Q: The target is ribosomal RNA small subunit methyltransferase D from Gammaproteobacteria.

Target sequence: MLDLFAGSGGLGFEAASRQAEHVTMIELNDKAYKQIVSNIALVKADNIKAHHGDALSFLSQAGQPQDLVFIDPPFRKGLLPDVIERLESNGWLADNALIYIETEKELQLDAIPEHWDLLKEKTAGQVSYRLFERESQ

Starting nanobody binder: QVKLEESGGGLVQAGGSLRLSCAASGSTFSIAAIGWFRQAPGKEREFVADINWRRGSTYYADSVKGRFTIYRDNYKNTVYLQMNSLKPEDTAVYYCNALSRILLREYWGQGTQVTVSS

The two are predicted to dock like this:
């Protein structure tokens, strides 16, 4: 499992408590990152890794295939096309991976690969929430 | 599973104020958004306000903008709806609603009655 914009890390901690084998959290904000690291130590989670850095820079390295990816970027920064491209091109997605995306409601998702099947879509307030399943190629 | 429990409804005179509370229990780390809907007798349920759990951003129906404020307590799993300048048209059962992350499941509270008398 990969959480590219972890914030507080709450989603990754819940996944780890539900017996996810490996959880990787990426957080750019120094204060939020330090809180994630402190919480990992407090609960003695050996299945969670935190990375302090930019999500796009992290995705530029050779990846390990992930079964579940969370993409909740800062809105209106245009990050999503580059995130999707690097996930695919650098080997970050397993066959049948689940990809969860939060975006601003007005965003047109032109960058979604054809082999990503939209399983569910909801809108609440100004936010759109989508779950995709990546088909085998 | 997420369970939602509303409170704070009641009878108030026009121009008055009430604060509704929605206490969430269970797996609150999996929540994408929590908000409020309302349903007056003989009418369809309508959106009132919501808050994105991670971002803290808020959104309001036009009919309540400037009068209602939604906010959360970071230390309690509770969302509040402060309702000011209440009108008889605000009379309804108010429902808390939560949207889960990932599976995008909706959860509903039991409702709390708000009655605004002229």
């Amino acid at each position: 499992m990969l959480d590219l914009f972890a914030g507080s890390g709450g989603l990754g901690f819940e996944a780890a408590s539900r017996q996810a084998e490996h959880v990787t959290m990426i957080e750019l904000n120094d204060k939020a990152y330090k809180q994630i690291v402190s919480n990992i130590a407090l609960v003695k989670a050996d299945n969670i890794k935190a990375h302090h850095g930019d999500a796009l820079s992290f995705l530029s390295q050779a990846g390990q295939p992930q079964d579940l990816v969370f993409i909740d970027p800062p809105f209106r920064k245009g990050l999503l096309p580059d995130v999707i491209e690097r996930l695919e091109s650098n080997g970050w997605l397993a066959d049948n991976a689940l990809i969860y995306i939060e975006t601003e409601k007005e965003l047109q998702l032109d960058a979604i690969p054809e082999h990503w099947d939209l399983l569910k879509e909801k809108t609440a307030g100004q936010v759109s929430y989508r779950l995709f399943e990546r088909e085998s190629q | 599973q997420v369970k939602l429990e509303e409170s704070g409804g009641g009878l108030v005179q026009a121009g008055g104020s009430l604060r509704l509370s929605c206490a969430a229990s269970g797996s609150t780390f999996s929540i994408a958004a929590i908000g409020w809907f309302r349903q007056a007798p003989g009418k369809e349920r309508e959106f009132v306000a919501d808050i994105n759990w991670r971002r803290g951003s808020t959104y309001y129906a036009d009919s309540v903008k400037g009068r209602f404020t939604i906010y959360r307590d970071n230390y309690k799993n509770t969302v509040y709806l402060q309702m000011n300048s209440l009108k008889p048209e605000d009379t309804a059962v108010y429902y808390c609603n939560a949207l889960s992350r990932i599976l995008l499941r909706e959860y509903w509270g039991q409702g709390t009655q708000v009655t605004v008398s002229s």

A: All structures and binding effects here are computed predictions, not experimental findings.

Q: Does the design with serine in place of the binder's Ala33 bind less well than the starting one?

A: No, it is predicted to bind about as well. Either small CDR1 side chain only grazes the target's Ala124 and Tyr129. The binder's Arg54 gains polar contacts with target Asp3 and Ala6, to no evident benefit. The start remains the running best.

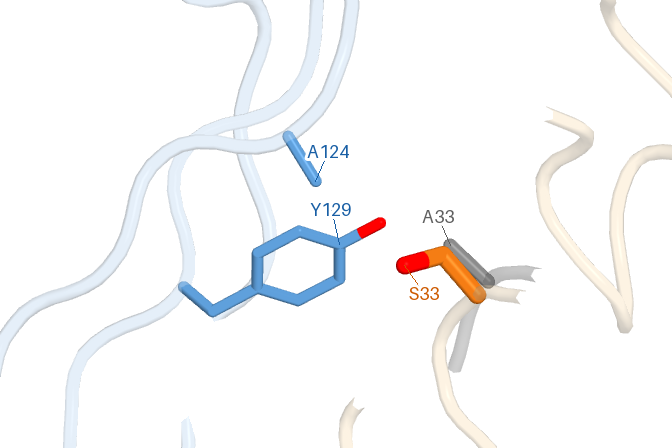
Serine (orange) in place of Ala33 (gray), with target Ala124 and Tyr129 in blue. Each close-up shows one of several predicted models, with close polar atoms joined by dashes; only those that persist from model to model count as bonds in the text.

Q: Does leucine in place of Ala32 make the binder stickier?

A: No, it is modelled as less sticky. Both CDR1 residues rest against target Tyr129. Binder Leu104 gains contact with target Leu131, but binder Arg101 loses its salt bridge to target Glu102, so the extra bulk may disturb the surrounding fit.

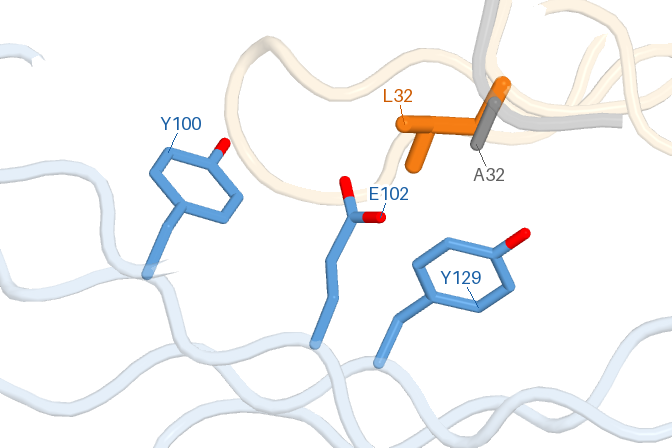
Leucine in place of Ala32, with target Tyr100, Glu102 and Tyr129.

Q: Good or bad for binding: arginine in place of Glu106?

A: Neither, by prediction. This CDR3 position trades a salt bridge with target Lys122 for a hydrogen bond to the backbone of target Thr123. The new bond may compensate, or the bridge may matter little.

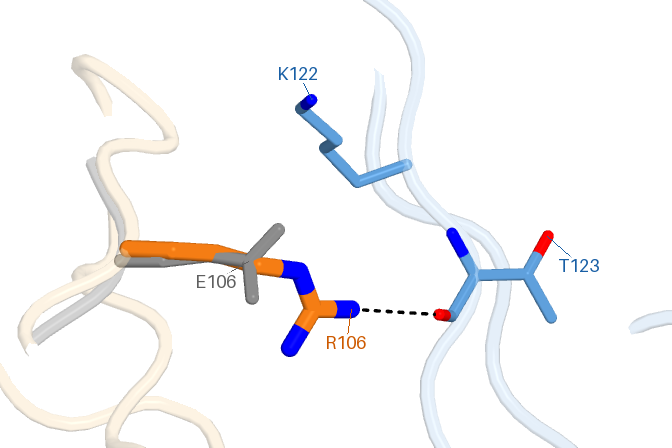
Arginine in place of Glu106, with target Lys122 and Thr123.

Q: Would methionine in place of Asp50 count as an affinity-maturing edit?

A: No, it erodes predicted affinity. Asp50, in CDR2, hydrogen-bonds to the backbone of target Gly125, whereas methionine simply lies against target Ala124 and Gly125. Nonpolar contact seems a poor substitute for that bond.

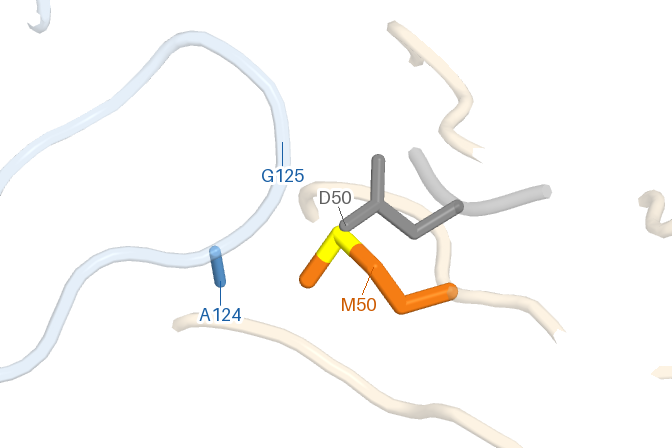
Methionine in place of Asp50, with target Ala124 and Gly125.

Q: What does serine in place of Leu99 do to complex formation?

A: Complex formation is predicted to be disfavored. This CDR3 leucine sits against target Lys122 and Tyr129. Serine hydrogen-bonds to the lysine but no longer reaches the tyrosine, and binder Leu104 loses touch with the lysine. New contacts from binder Ala32, Asp50 and Ser57 apparently cannot repay the lost hydrophobic packing.

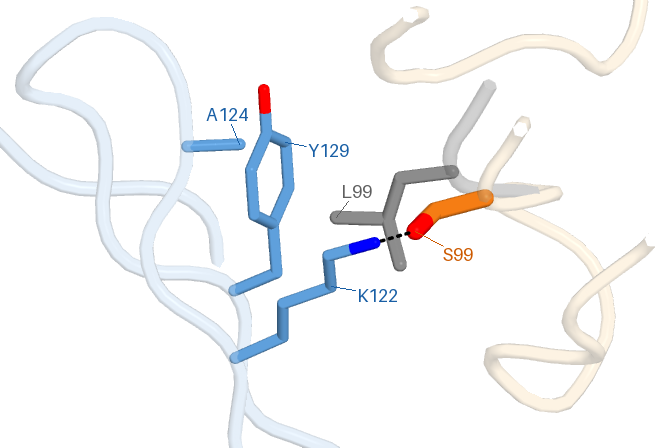
Serine in place of Leu99, with target Lys122, Ala124 and Tyr129.

Q: Does the design with isoleucine in place of Leu104 bind less well than the running best?

A: No, it is expected to bind about as well. Both CDR3 isomers nestle among target Tyr100, Lys120, Lys122, Tyr129 and Arg130, and hydrogen-bond through their backbone to that Lys120. Isoleucine also reaches target Leu131, but these strands seem content with either shape.

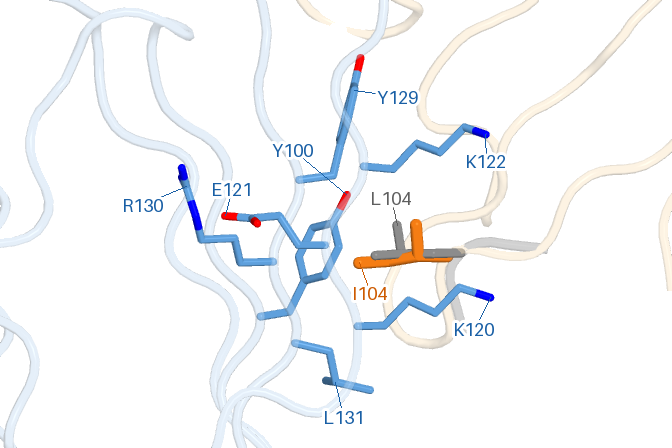
Isoleucine in place of Leu104, with target Tyr100, Lys120, Lys122, Tyr129 and Leu131.

Q: Does valine in place of Glu106 make the binder stickier?

A: No, it is computed to be about equally sticky. Valine gives up the salt bridge and only brushes target Lys122. With arginine also tolerated here, the bridge looks dispensable, perhaps because water competes for the charges.

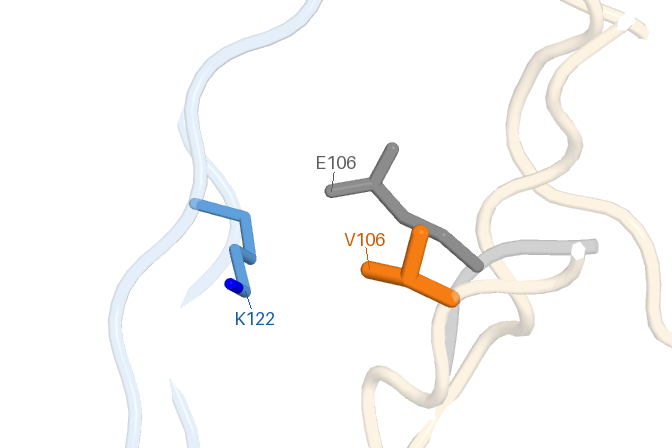
Valine in place of Glu106, with target Lys122.

Q: Is glycine in place of Arg101 good or bad for binding?

A: Bad, the prediction says. This CDR3 arginine lies along target Leu11 and Tyr100 and forms salt bridges with target Asp72 and Glu102. Glycine holds no lasting contact, although binder Arg54 now meets target Leu11. Lost packing, lost charge or a floppier loop could each contribute.

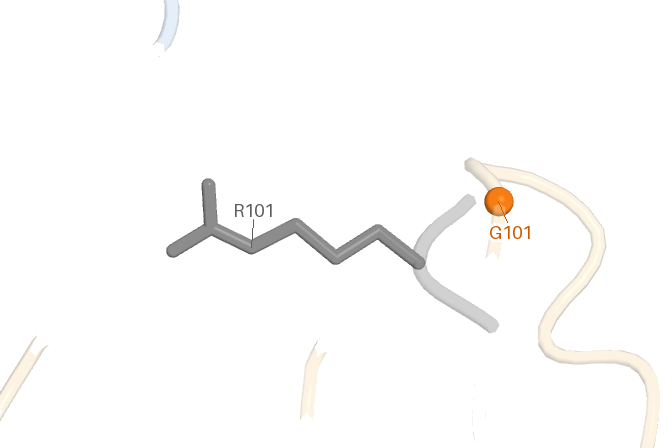
Glycine in place of Arg101, with the old binder overlaid on the new pose and no target residue near enough to draw.

Q: Would leucine in place of Phe29 mature affinity?

A: Yes, predicted affinity improves, and this design becomes the running best. The CDR1 phenylalanine leans on Glu14 in a target helix, while leucine only skims target Gly10 and Glu14. Binder Leu103 also loses its backbone hydrogen bond to target Lys120, so the contacts do not explain the gain.

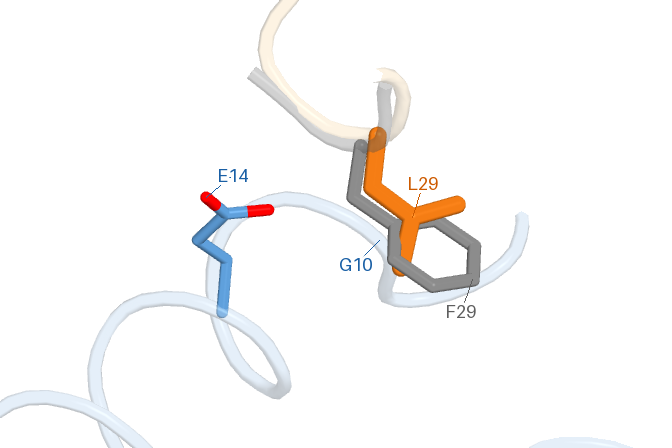
Leucine in place of Phe29, with target Gly10 and Glu14.

Q: How does phenylalanine in place of Ser27 affect complex formation?

A: It is predicted to disfavor the complex. In the running best, this CDR1 serine hydrogen-bonds to target Glu14 and Arg18, which the ring can only press against. Binder Leu29 and Arg55 gain contacts, but binder Ile102 parts from target Leu11, Phe70 and Tyr100. Either the polar or the hydrophobic loss could be responsible.

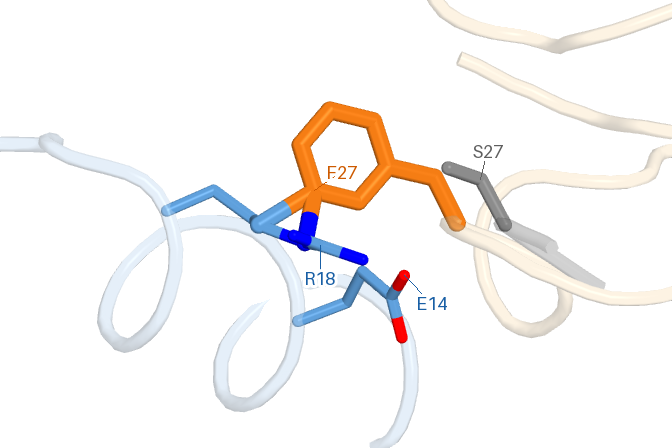
Phenylalanine in place of Ser27, with target Glu14 and Arg18.

Q: With Leu29 now in the binder, does isoleucine in place of Leu104 weaken binding?

A: No, modelled binding is about the same. Isoleucine again keeps leucine's contacts and adds target Leu131. Binder Leu29 settles against target Gly10 and Glu14, while binder Ile102 leaves target Phe70 and Tyr100, possibly an even trade. The running best keeps Leu104.

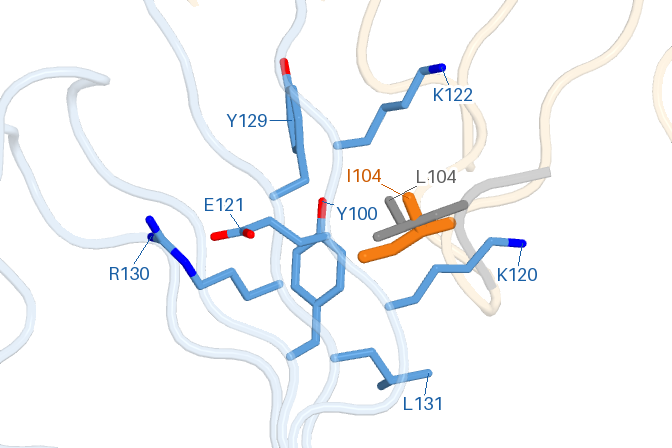
Isoleucine in place of Leu104, with target Tyr100, Lys120, Tyr129, Arg130 and Leu131.

Q: Is the binder stickier with aspartate in place of Asn52?

A: Yes, it is predicted to be stickier, and the edit joins Leu29 in the running best. This CDR2 position keeps its hydrogen bond to target Tyr129 and adds contact with target Val127. Binder Asp50 and Arg55 now touch target Ala124 and Val127 respectively, and binder Ser57 bonds to the backbone of target Gln126. A closer fit along this stretch may outweigh the losses: binder Ser27's bonds to target Glu14 and Arg18, and binder Tyr59's contact with target Gln126.

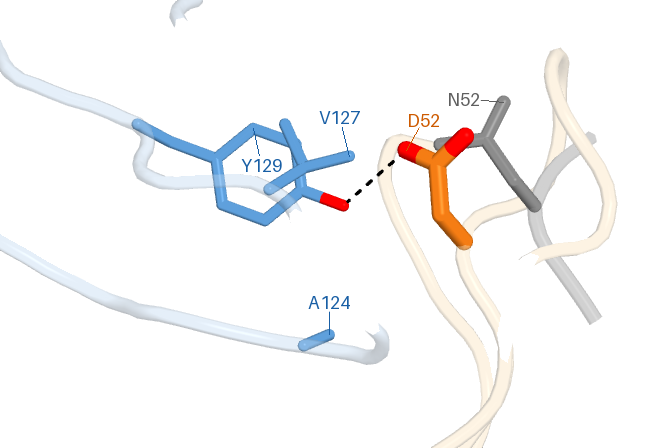
Aspartate in place of Asn52, with target Ala124, Val127 and Tyr129.

Q: Good or bad for binding: aspartate in place of Thr28?

A: Neither, as modelled. The CDR1 threonine has no persistent partner, and aspartate comes only just within reach of target Glu14 and Arg18, probably too peripheral for its charge to count.

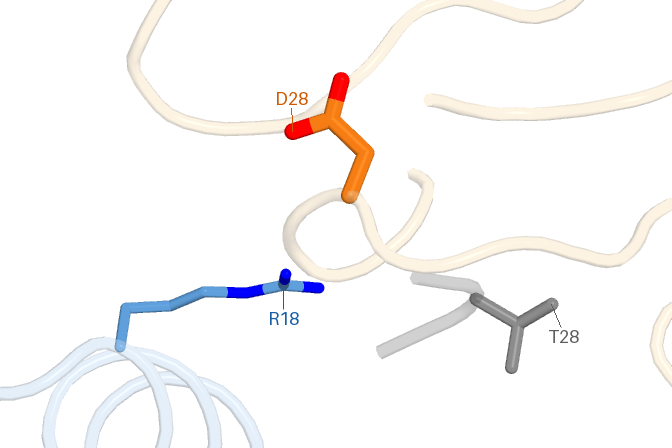
Aspartate in place of Thr28, with target Arg18 and the old binder overlaid on the new pose.

Q: Is threonine in place of Arg101 an affinity-maturing edit?

A: No, predicted affinity stays flat. Threonine loses the salt bridges to target Asp72 and Glu102 but still meets target Leu11 and Tyr100, while binder Ile102 shifts from target Leu11 to Leu68. This suggests that glycine's problem is missing packing or added flexibility, more than missing charge.

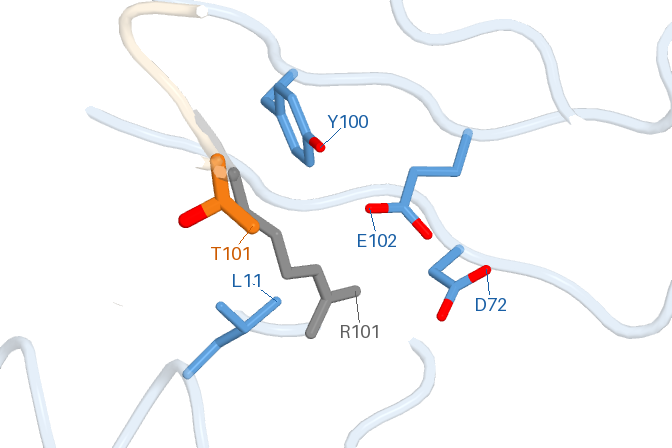
Threonine in place of Arg101, with target Leu11, Asp72, Tyr100 and Glu102.

Q: What is the outlook for complex formation with phenylalanine in place of Asp52?

A: It is predicted to be strongly disfavored. Aspartate touches target Val127 and hydrogen-bonds to target Tyr129. The edited binder cannot be placed reliably on the target, so its contacts are unknown. Plausibly, a large ring unable to make that bond does not fit here.

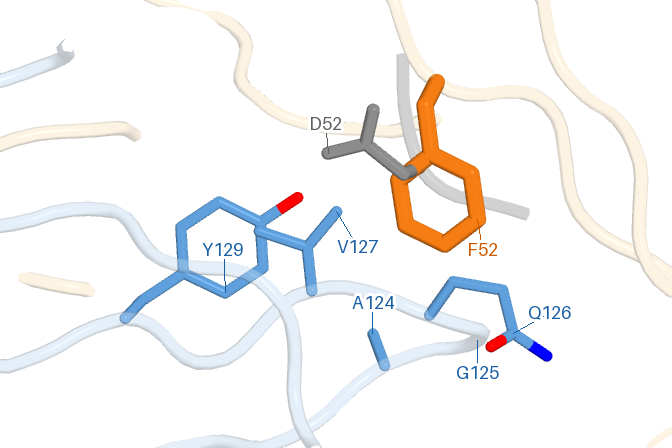
Phenylalanine in place of Asp52, with target Ala124, Gly125, Gln126, Val127 and Tyr129.

Q: Does the design with isoleucine in place of Tyr59 bind less well than the running best?

A: No, it is expected to do about as well. Either CDR2 residue covers Gly125 in a target loop, so the ring and its hydroxyl appear unnecessary.

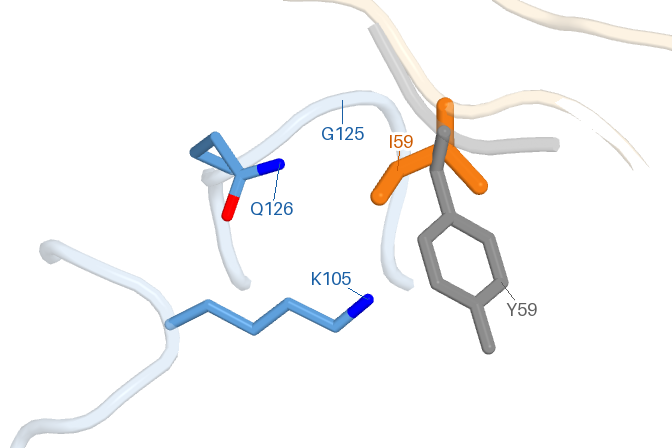
Isoleucine in place of Tyr59, with target Lys105, Gly125 and Gln126.

Q: Does leucine in place of Ile102 make the binder stickier?

A: Yes, stickier by prediction, making this design the running best. The CDR3 side chain stays on target Leu11 and exchanges target Phe70 for Arg18. Binder Ser27 regains its bond to target Glu14, and binder Leu29 and Ser30 close against target Gly10 and Glu14 respectively, though binder Leu104 leaves target Lys122. The different branching may seat CDR1 better on the helix.

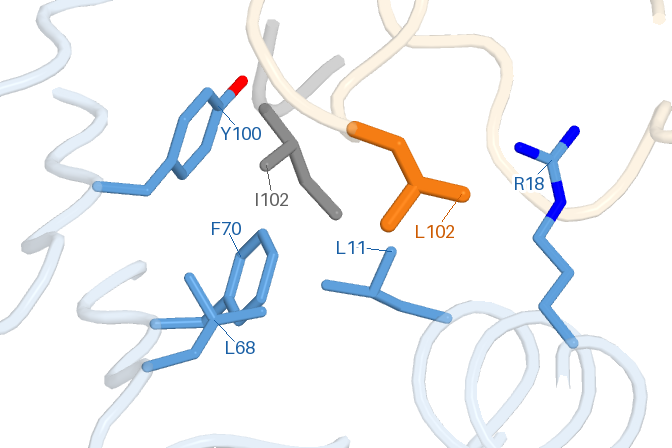
Leucine in place of Ile102, with target Leu11, Arg18 and Phe70.

Q: Is serine in place of Arg101 good or bad for binding?

A: Neither, in the prediction, so arginine stays. Serine lacks the salt bridges but keeps contact with target Leu11 and Tyr100, hydrogen-bonding to the latter. Binder Arg54 pairs with target Glu102 and binder Leu102 reaches target Phe70, which may help compensate.

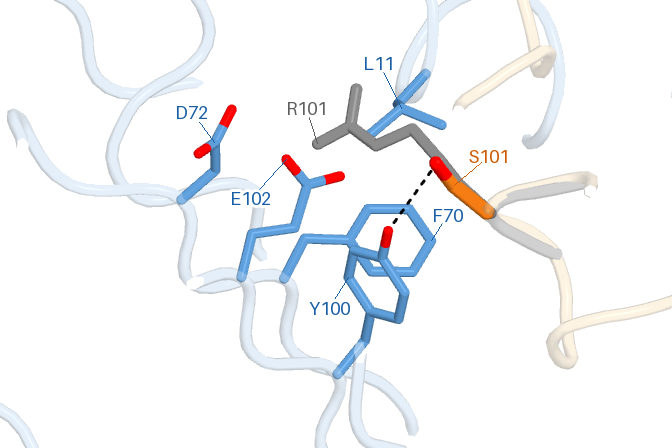
Serine in place of Arg101, with target Leu11, Phe70, Asp72, Tyr100 and Glu102.

Q: Which design is best overall?

A: The one with leucine in place of Phe29, aspartate in place of Asn52 and leucine in place of Ile102. It is predicted to bind far better than the start, and its interface is modelled with confidence.

Final sequence: QVKLEESGGGLVQAGGSLRLSCAASGSTLSIAAIGWFRQAPGKEREFVADIDWRRGSTYYADSVKGRFTIYRDNYKNTVYLQMNSLKPEDTAVYYCNALSRLLLREYWGQGTQVTVSS

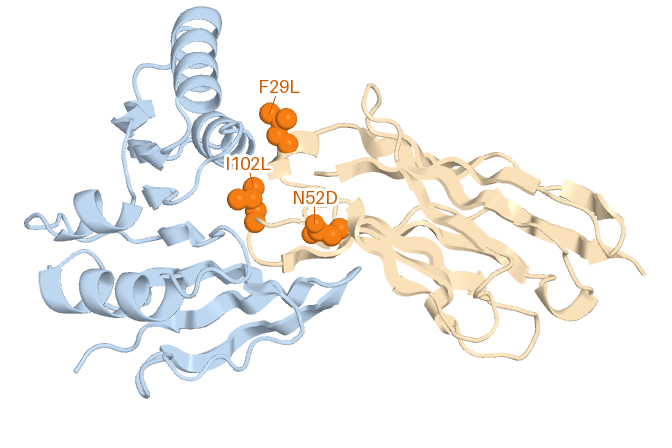
The final complex, with the target pale blue, the binder pale orange and side chains that differ from the start as orange spheres.

Q: What does this target want from a binder?

A: In CDR3, the predictions favor aliphatic side chains: Leu99 and either leucine or isoleucine at 104 against the strands around target Tyr129, and Leu102 against target Leu11 and Arg18. Binder position 101 seems to need a side chain touching target Leu11 and Tyr100, with arginine, threonine and serine all serving.

In CDR2, they favor compact hydrogen-bonding residues, Asp50 for the backbone of target Gly125 and Asp52 for target Tyr129, even though the latter aspartate lies near the like charge of target Glu102. Binder Arg54 and Arg55 pair with target Asp72, but no edit tests them. In CDR1, they favor a small polar residue at 27, leucine over phenylalanine at 29, and a small residue at 32.

Binder positions 28, 33, 59 and 106 tolerate the edits tried. The predictions argue against serine at 99, glycine at 101, and bulky nonpolar side chains at 27, 32, 50 and especially 52.